A tyrosine on a helix of the target, a nucleotide-binding universal stress protein of the UspA family from Bacillaceae, marks the site addressed here by a 64-residue helical minibinder.

Target sequence: MIVVPIDGSNHSLNALEYAVKAAESFREKILLVNVQQVKDRNFYIDSPKMKPSDKVLEKEGETALQKAVDFLESKVEYDTKIRIGVPSIEIANEARDQNASAIIMGSRGNGPVVSQILGSVSYGVLHLSSCPVTIVPGRE

Starting binder: SSEVEQYRKFVKETLDEIEHGDVREDIKEFRDDIDALLAAGDFYYFRIYFKILQLYVADYRASQ

Co-folded model of the target and the binder:
């Protein structure tokens, strides 16, 4: 099984495109993983009455996965998983729980800064993973 | 407690020094994750993540 973290961004979809080729070559199933945090990364969206229920977070995870599911269609056998927590911890733990053969994920690379290939999630996954990790560079 | 104080000092000093770019945003993301671990009382992952943050910043500084 190949674990592919998906956050709804084009970077994660580019990583998925590579992962389909790898999954076909190795005759492996893909597990799409989205991780939801209680804290929104957009600080302009703050509601003090809100601790989202697990059900709300699961729906947001499904929305984040939608483009990936649409891309896969029937190209390769796949499952989906939505986890709640710190992204790199949850990604590494899911891969361990599944005895994944690899994690294939996007790097962070939207900026012109060449020395910053890796974002916080991919950097964390590289330090926490017990299986091979493939970083797929972003396209500018 | 001493490790927590070292962490808070490290983050403050690092954000005061690194004023722009994706690296600053990454450090804030690490901080938010580590603060969540501390709030949950998860000192096992707190120590691991604090070390990972230190390595991330060191890698950035080495690349300048």
């Amino acid at each position: 099984m190949i674990v592919v973290p998906i956050d709804g961004s084009n970077h994660s979809l580019n990583a998925l495109e590579y992962a389909v080729k790898a999954a076909e070559s190795f005759r492996e199933k893909i597990l799409l993983v989205n991780v939801q945090q209680v804290k929104d990364r957009n600080f302009y969206i703050d509601s003090p009455k809100m601790k989202p229920s697990d059900k709300v977070l699961e729906k947001e995870g499904e929305t984040a996965l939608q483009k990936a599911v649409d891309f896969l269609e029937s190209k390769v056998e796949y499952d989906t998983k939505i986890r709640i927590g710190v992204p790199s911890i949850e990604i590494a733990n899911e891969a361990r729980d599944q005895n994944a053969s690899a994690i294939i994920m996007g790097s962070r690379g939207n900026g012109p800064v060449v020395s910053q290939i890796l974002g916080s999630v991919s950097y964390g996954v590289l330090h926490l993973s017990s299986c091979p990790v493939t970083i797929v560079p972003g396209r500018e | 407690s001493s490790e927590v104080e070292q962490y808070r000092k490290f983050v403050k000093e690092t954000l005061d020094e690194i004023e722009h770019g994706d690296v600053r945003e990454d450090i804030k993301e690490f901080r938010d994750d580590i603060d969540a671990l501390l709030a949950a009382g998860d000192f096992y992952y707190f120590r691991i993540y604090f070390k990972i943050l230190q390595l991330y910043v060191a890698d950035y500084r080495a690349s300048q």

All structures and changes in binding described here come from computation, not measurement.

That tyrosine, target Tyr123, initially meets Phe30 from the binder's second helix and Ile52, Leu55, Tyr56 and Asp59 from its third. Binder Leu37 and Tyr49 lie against target Val86 and Ile89, while binder Asp22 and Asp26 face target Arg108. Every mutation is in the binder, and each design is built from and compared with the incumbent, the best design so far.

The first design mutates Leu55 to Phe, where the leucine rests on target Tyr123 and makes a backbone hydrogen bond to it. Predicted binding is essentially unchanged, so the starting design stays. The phenylalanine keeps these contacts and reaches target His127, with no evident benefit.

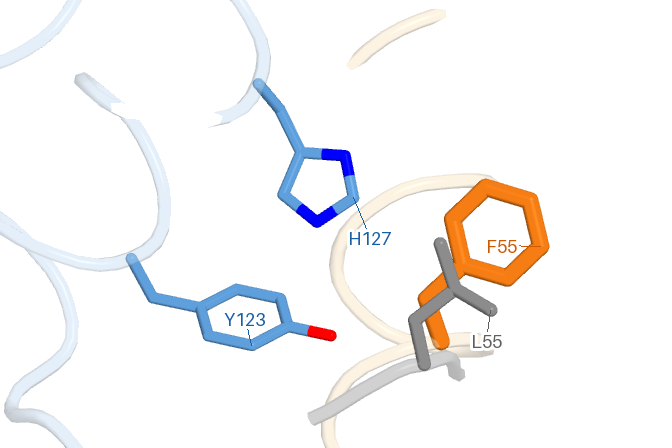
Leu55 to Phe beside target Tyr123 and His127, with the old side chain gray, the new one orange and target residues blue. Here and below, any dashes link polar atoms that lie close in one sampled model; the text goes by what most predictions agree on, which may be fewer bonds.

Next, Phe30 to Asn is paired with Tyr60 to Leu. Phe30 lies against target Ser120 and Tyr123, whereas Tyr60 has no lasting contact. This design is a poorer predicted binder. The pose shifts: Asn30 hydrogen-bonds to target Ser120 in place of binder Glu29, and Leu60 meets target Ile117. Lost aromatic packing may contribute, though the mutations are not separated.

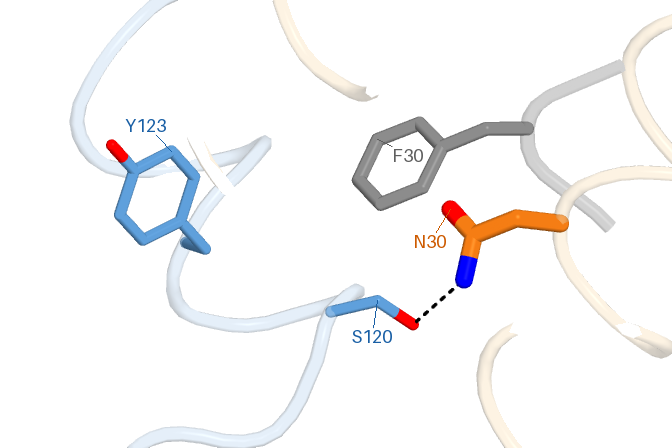
Phe30 to Asn, with target Ser120 and Tyr123.

Asp32 to Glu and Tyr56 to Phe alter a residue without a steady partner and one that packs against target Tyr123 and bonds to it through the backbone. Predicted binding stays about level, and neither is retained. Glu32 forms a salt bridge with target Lys39, while Phe56 keeps the old contacts and adds target Ile117, suggesting that the hydroxyl is dispensable here.

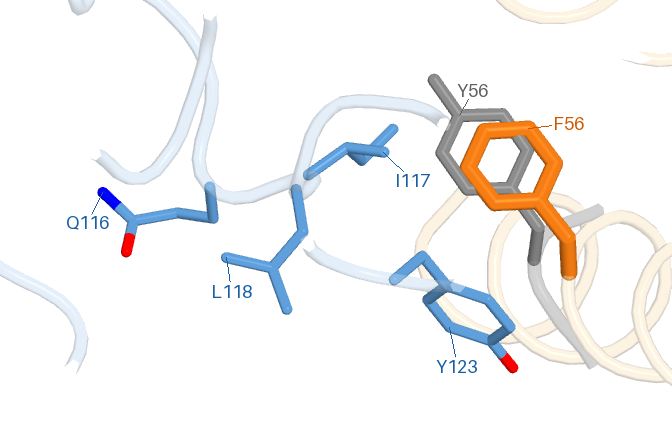
Tyr56 to Phe among target Gln116, Ile117, Leu118 and Tyr123.

In the second helix, Glu29 to Pro and Leu37 to Glu replace a hydrogen-bond partner of target Ser120 and a side chain covering target Val86 and Ile89. The pair is predicted to impair binding severely, and the binder cannot be placed reliably. Proline may disrupt the helix, and a carboxylate probably suits the hydrophobic patch badly.

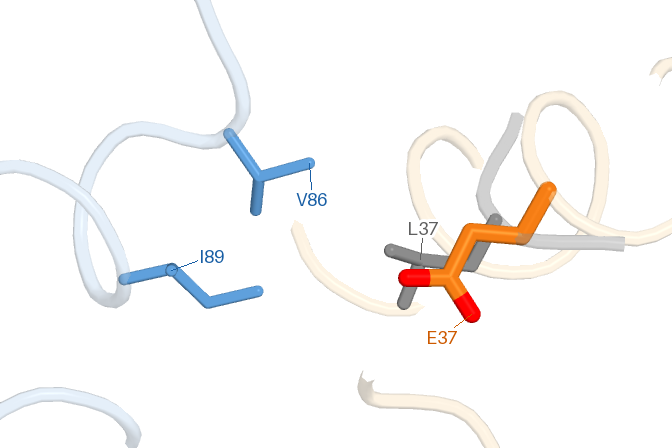
Leu37 to Glu, overlaid on the incumbent's pose, near target Val86 and Ile89.

Tyr56 to His, on its own, changes the ring lying against target Tyr123. The result is a far poorer predicted binder, with no dependable pose. Since phenylalanine is tolerated, histidine is probably too small or too polar.

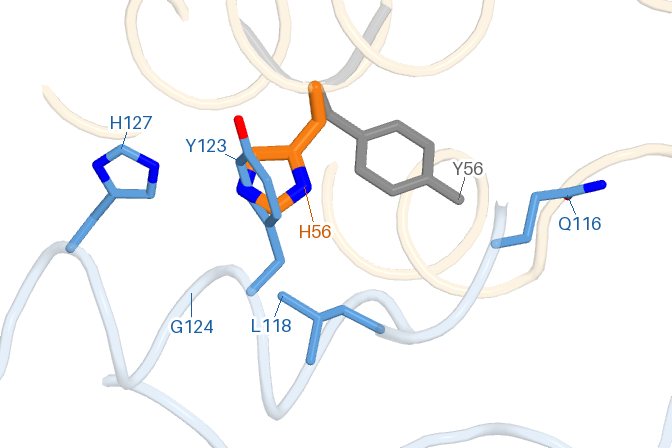
Tyr56 to His, overlaid on the incumbent's pose, near target Leu118, Tyr123 and His127.

Tyr56 to Ser revisits that neighbor of target Tyr123, together with Ser63 to Gly at a position lacking stable contact. Predicted binding is greatly impaired, and the binding mode is uncertain. Removing the ring is a plausible cause, although glycine could also loosen the helix end.

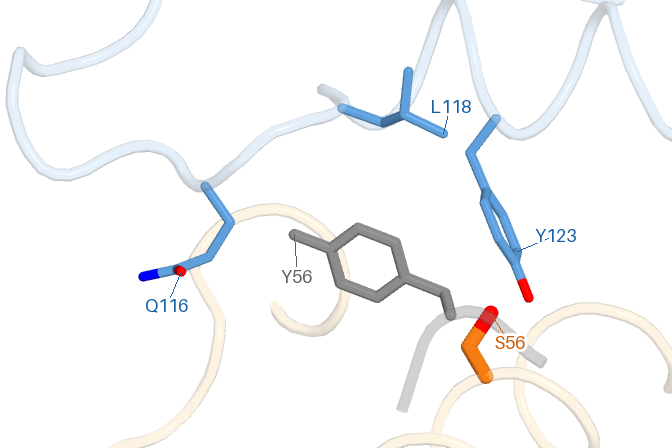
Tyr56 to Ser, with target Gln116, Leu118 and Tyr123.

Tyr49 to Pro comes with Ser63 to Thr. Of the old residues, only Tyr49 engages the target, touching its Val86 and Ile89 and hydrogen-bonding to its Ser88. This is a much poorer predicted binder, without a credible pose. Proline gives up the ring and probably distorts the third helix.

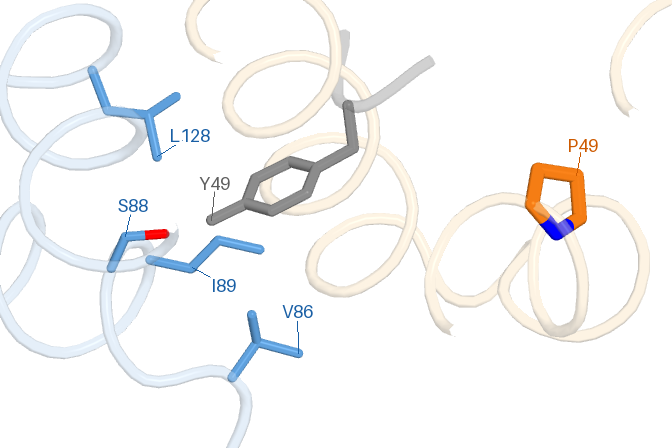
Tyr49 to Pro, overlaid on the incumbent's pose, near target Val86, Ser88, Ile89 and Leu128.

Asp22 to Glu and Asp26 to Asn both affect contacts with target Arg108: Asp22 touches it, and Asp26 forms a salt bridge to it while resting on target Gly119. The mutations are predicted to improve binding, and both enter the incumbent. Glu22 takes over the salt bridge and hydrogen-bonds to target Ser115, and Asn26 bonds to the backbone of target Leu118. A longer acid and a neutral amide may together fit this loop more comfortably.

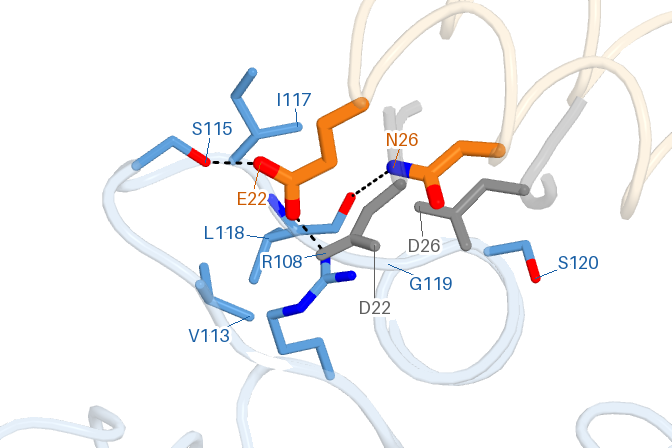
Asp22 to Glu and Asp26 to Asn, with target Arg108, Ser115, Leu118 and Gly119.

Tyr56 to Phe is then combined with Asp59 to Phe. Both old residues hydrogen-bond to target Tyr123, and Tyr56 now also bonds to the backbone of target Leu118. The design is a far poorer predicted binder and has no well-defined placement. Earlier tolerance of Phe56 casts suspicion on position 59, but the Tyr56 hydroxyl may matter more in this incumbent.

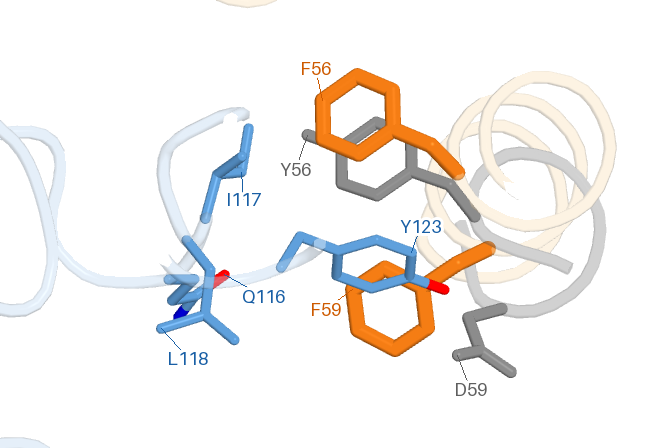
Tyr56 to Phe and Asp59 to Phe, near target Ile117, Leu118 and Tyr123.

Glu29 to Arg and Asp32 to Ser replace acids that, in the incumbent, hydrogen-bond to target Ser120 and form a salt bridge with target Lys39, respectively. Together they are predicted to impair binding. The new side chains only graze those partners, so either lost polar interaction could be responsible.

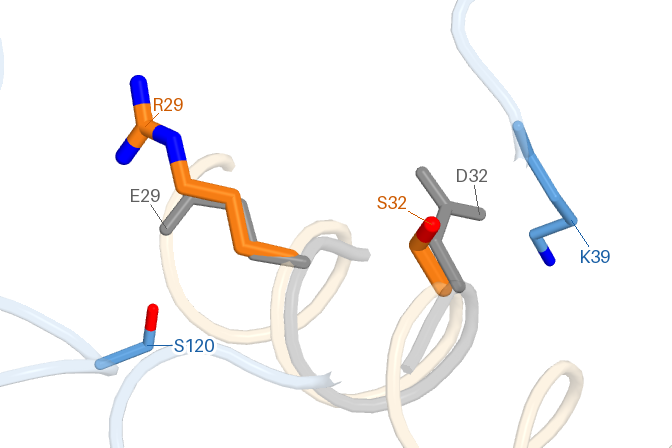
Glu29 to Arg and Asp32 to Ser, with target Ser120 and Lys39.

Phe30 to Tyr adds a hydroxyl to the ring against target Ser120 and Tyr123, giving a poorer predicted binder. Tyr30 bonds to the Ser120 backbone but leaves Tyr123, and binder Asp32 loses its salt bridge. Satisfying the hydroxyl may pull the ring out of position.

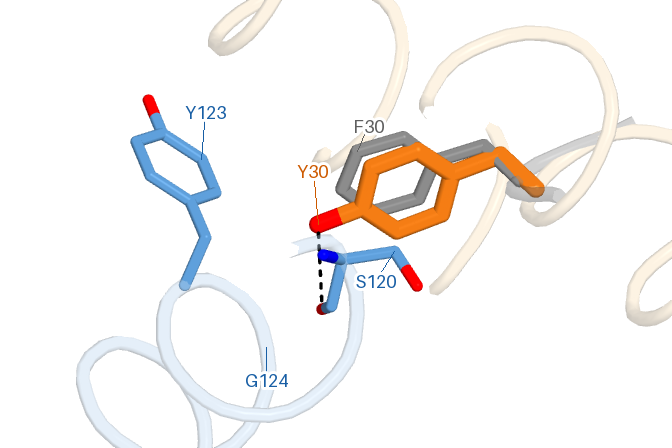
Phe30 to Tyr, beside target Ser120, Tyr123 and Gly124.

Ala36 to Tyr enlarges a second-helix residue that has no consistent target contact. It is predicted to improve binding and is carried forward. The ring settles on target Gly85 and Val86, probably covering loop surface beyond alanine's reach. Binder Asp33 and Tyr45 gain hydrogen bonds to target Gln37 and Asn93, respectively, while binder Asp32 gives up its salt bridge.

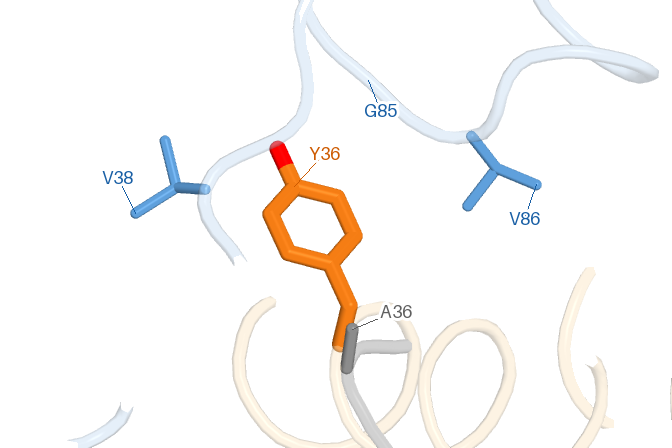
Ala36 to Tyr, with target Val38, Gly85 and Val86.

Asp59 to Ser shortens a side chain that hydrogen-bonds to target Tyr123. The design is a much poorer predicted binder. Serine scarcely reaches the tyrosine, which, alongside the Phe59 result, suggests a need for a well-placed acceptor for its hydroxyl.

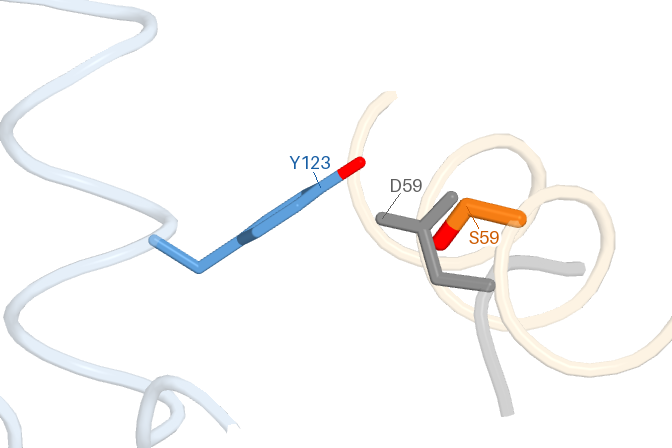
Asp59 to Ser, next to target Tyr123.

Tyr45 to Asp and Tyr49 to Met exchange rings that both lie on target Ile89. Tyr45 also bonds to target Asn93, and Tyr49 touches target Val86 and bonds to target Ser88. This is a better predicted binder and becomes the incumbent. Both new residues contact only Ile89, so the contacts do not explain the gain.

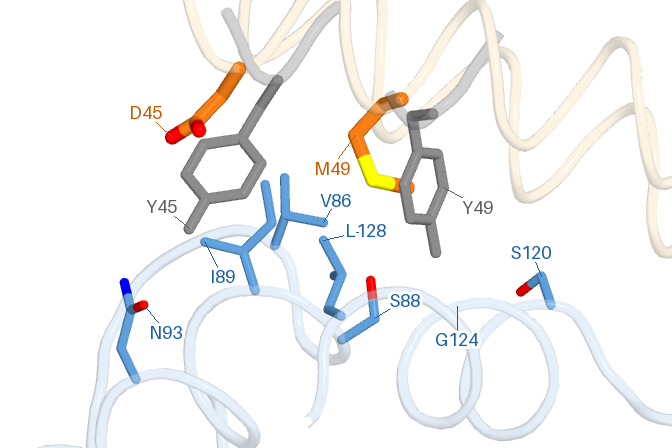
Tyr45 to Asp and Tyr49 to Met, near target Val86, Ser88, Ile89 and Asn93.

Glu22 to Arg accompanies Ala40 to Asn. By now Glu22 rests on target Ile117, and Ala40 has no regular partner. The combination is predicted to impair binding greatly, leaving the pose unresolved. Repulsion from nearby target Arg108 is possible, but an effect of Asn40 cannot be excluded.

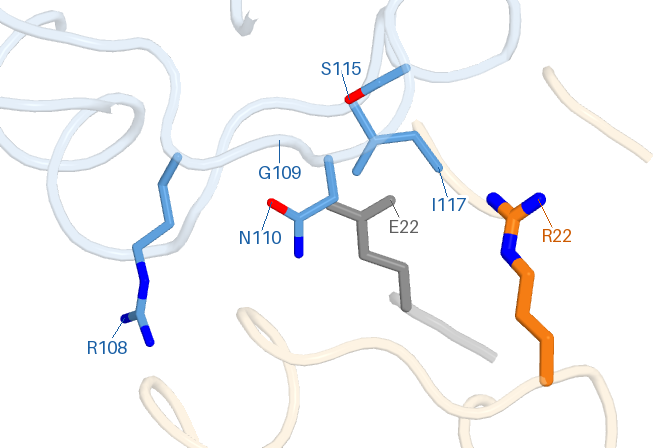
Glu22 to Arg, overlaid on the incumbent's pose, near target Arg108, Ser115 and Ile117.

Glu29 to Leu and Leu37 to Met change the partner of target Ser120 and the residue over target Val86 and Ile89. A far poorer predicted binder results, with no trustworthy pose. Leucine's side chain cannot hydrogen-bond, and flexible methionine may fit the patch less well; either could matter.

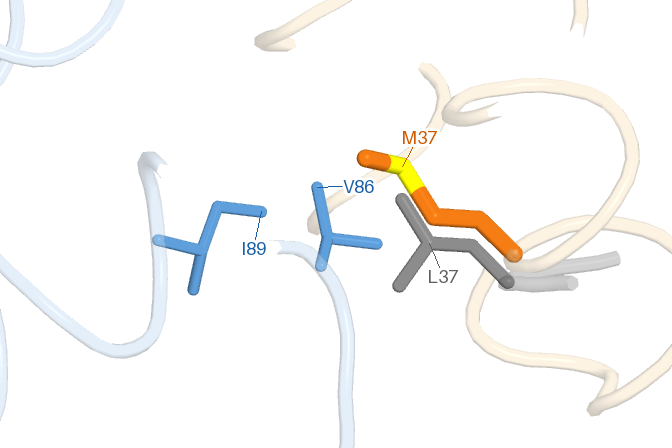
Leu37 to Met, with target Val86 and Ile89.

Val23 to Arg replaces a small nonpolar residue touching target Ile117 and is predicted to impair binding. Arginine keeps that contact, while binder Met49 gains target Val86 and binder Leu37 loses target Ile89. A long, charged side chain may be ill suited to this hydrophobic neighbor.

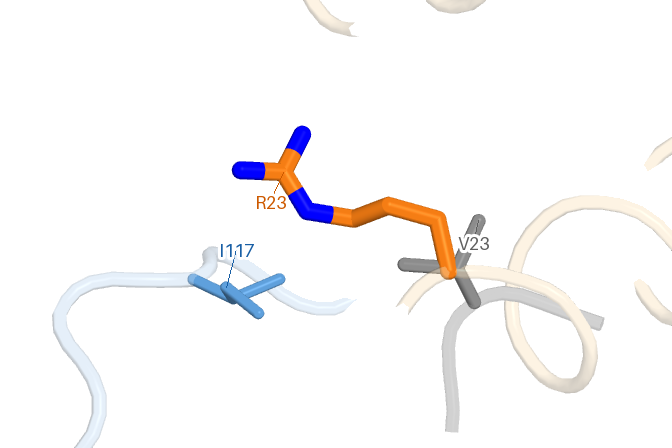
Val23 to Arg, beside target Ile117.

Phe30 to Val puts a small branched residue where the ring meets target Ser120 and Tyr123. The design is a much poorer predicted binder. Valine only brushes Ser120, and other contacts rearrange, with binder Tyr36 leaving target Gly85. Hydrophobicity without the ring's reach appears insufficient.

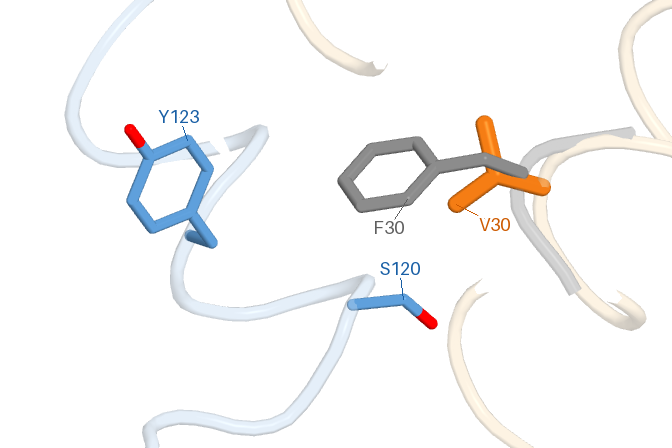
Phe30 to Val, with target Ser120 and Tyr123.

The best design overall carries Asp22 to Glu, Asp26 to Asn, Ala36 to Tyr, Tyr45 to Asp and Tyr49 to Met. It is a far better predicted binder than the start, with a confidently modelled interface.

Final binder: SSEVEQYRKFVKETLDEIEHGEVRENIKEFRDDIDYLLAAGDFYDFRIMFKILQLYVADYRASQ

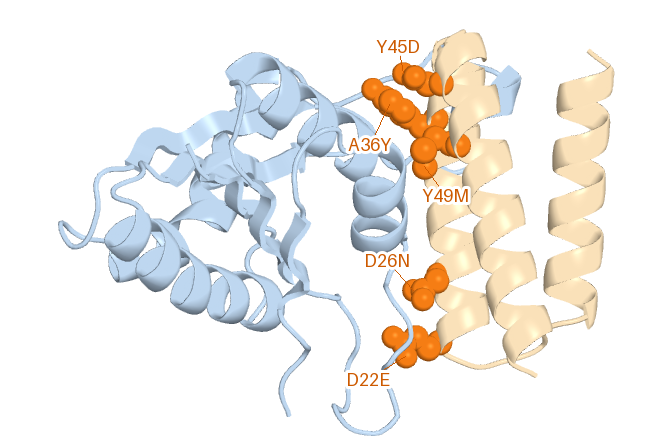
The final complex, with the target pale blue, the binder pale orange and side chains that differ from the start as orange spheres.

The predictions favor a binder that surrounds target Tyr123 with phenylalanine at position 30, a large aromatic ring at 56 and a hydrogen-bonding aspartate at 59, alongside the untested Ile52. Over target Gly85, Val86 and Ile89, they favor packing by binder Tyr36 and Leu37, with Asp45 and Met49 supported only as a pair. From target Ile117 to Ser120, they prefer the binder's Glu22 and Asn26 pair, nonpolar Val23 and probably the acceptor Glu29, which is never mutated alone. They disfavor shrinking or adding polarity to the rings at 30 and 56, removing the acid at 59 and placing arginine at 23. Paired mutations also caution against arginine at 22 and proline within the contacting helices.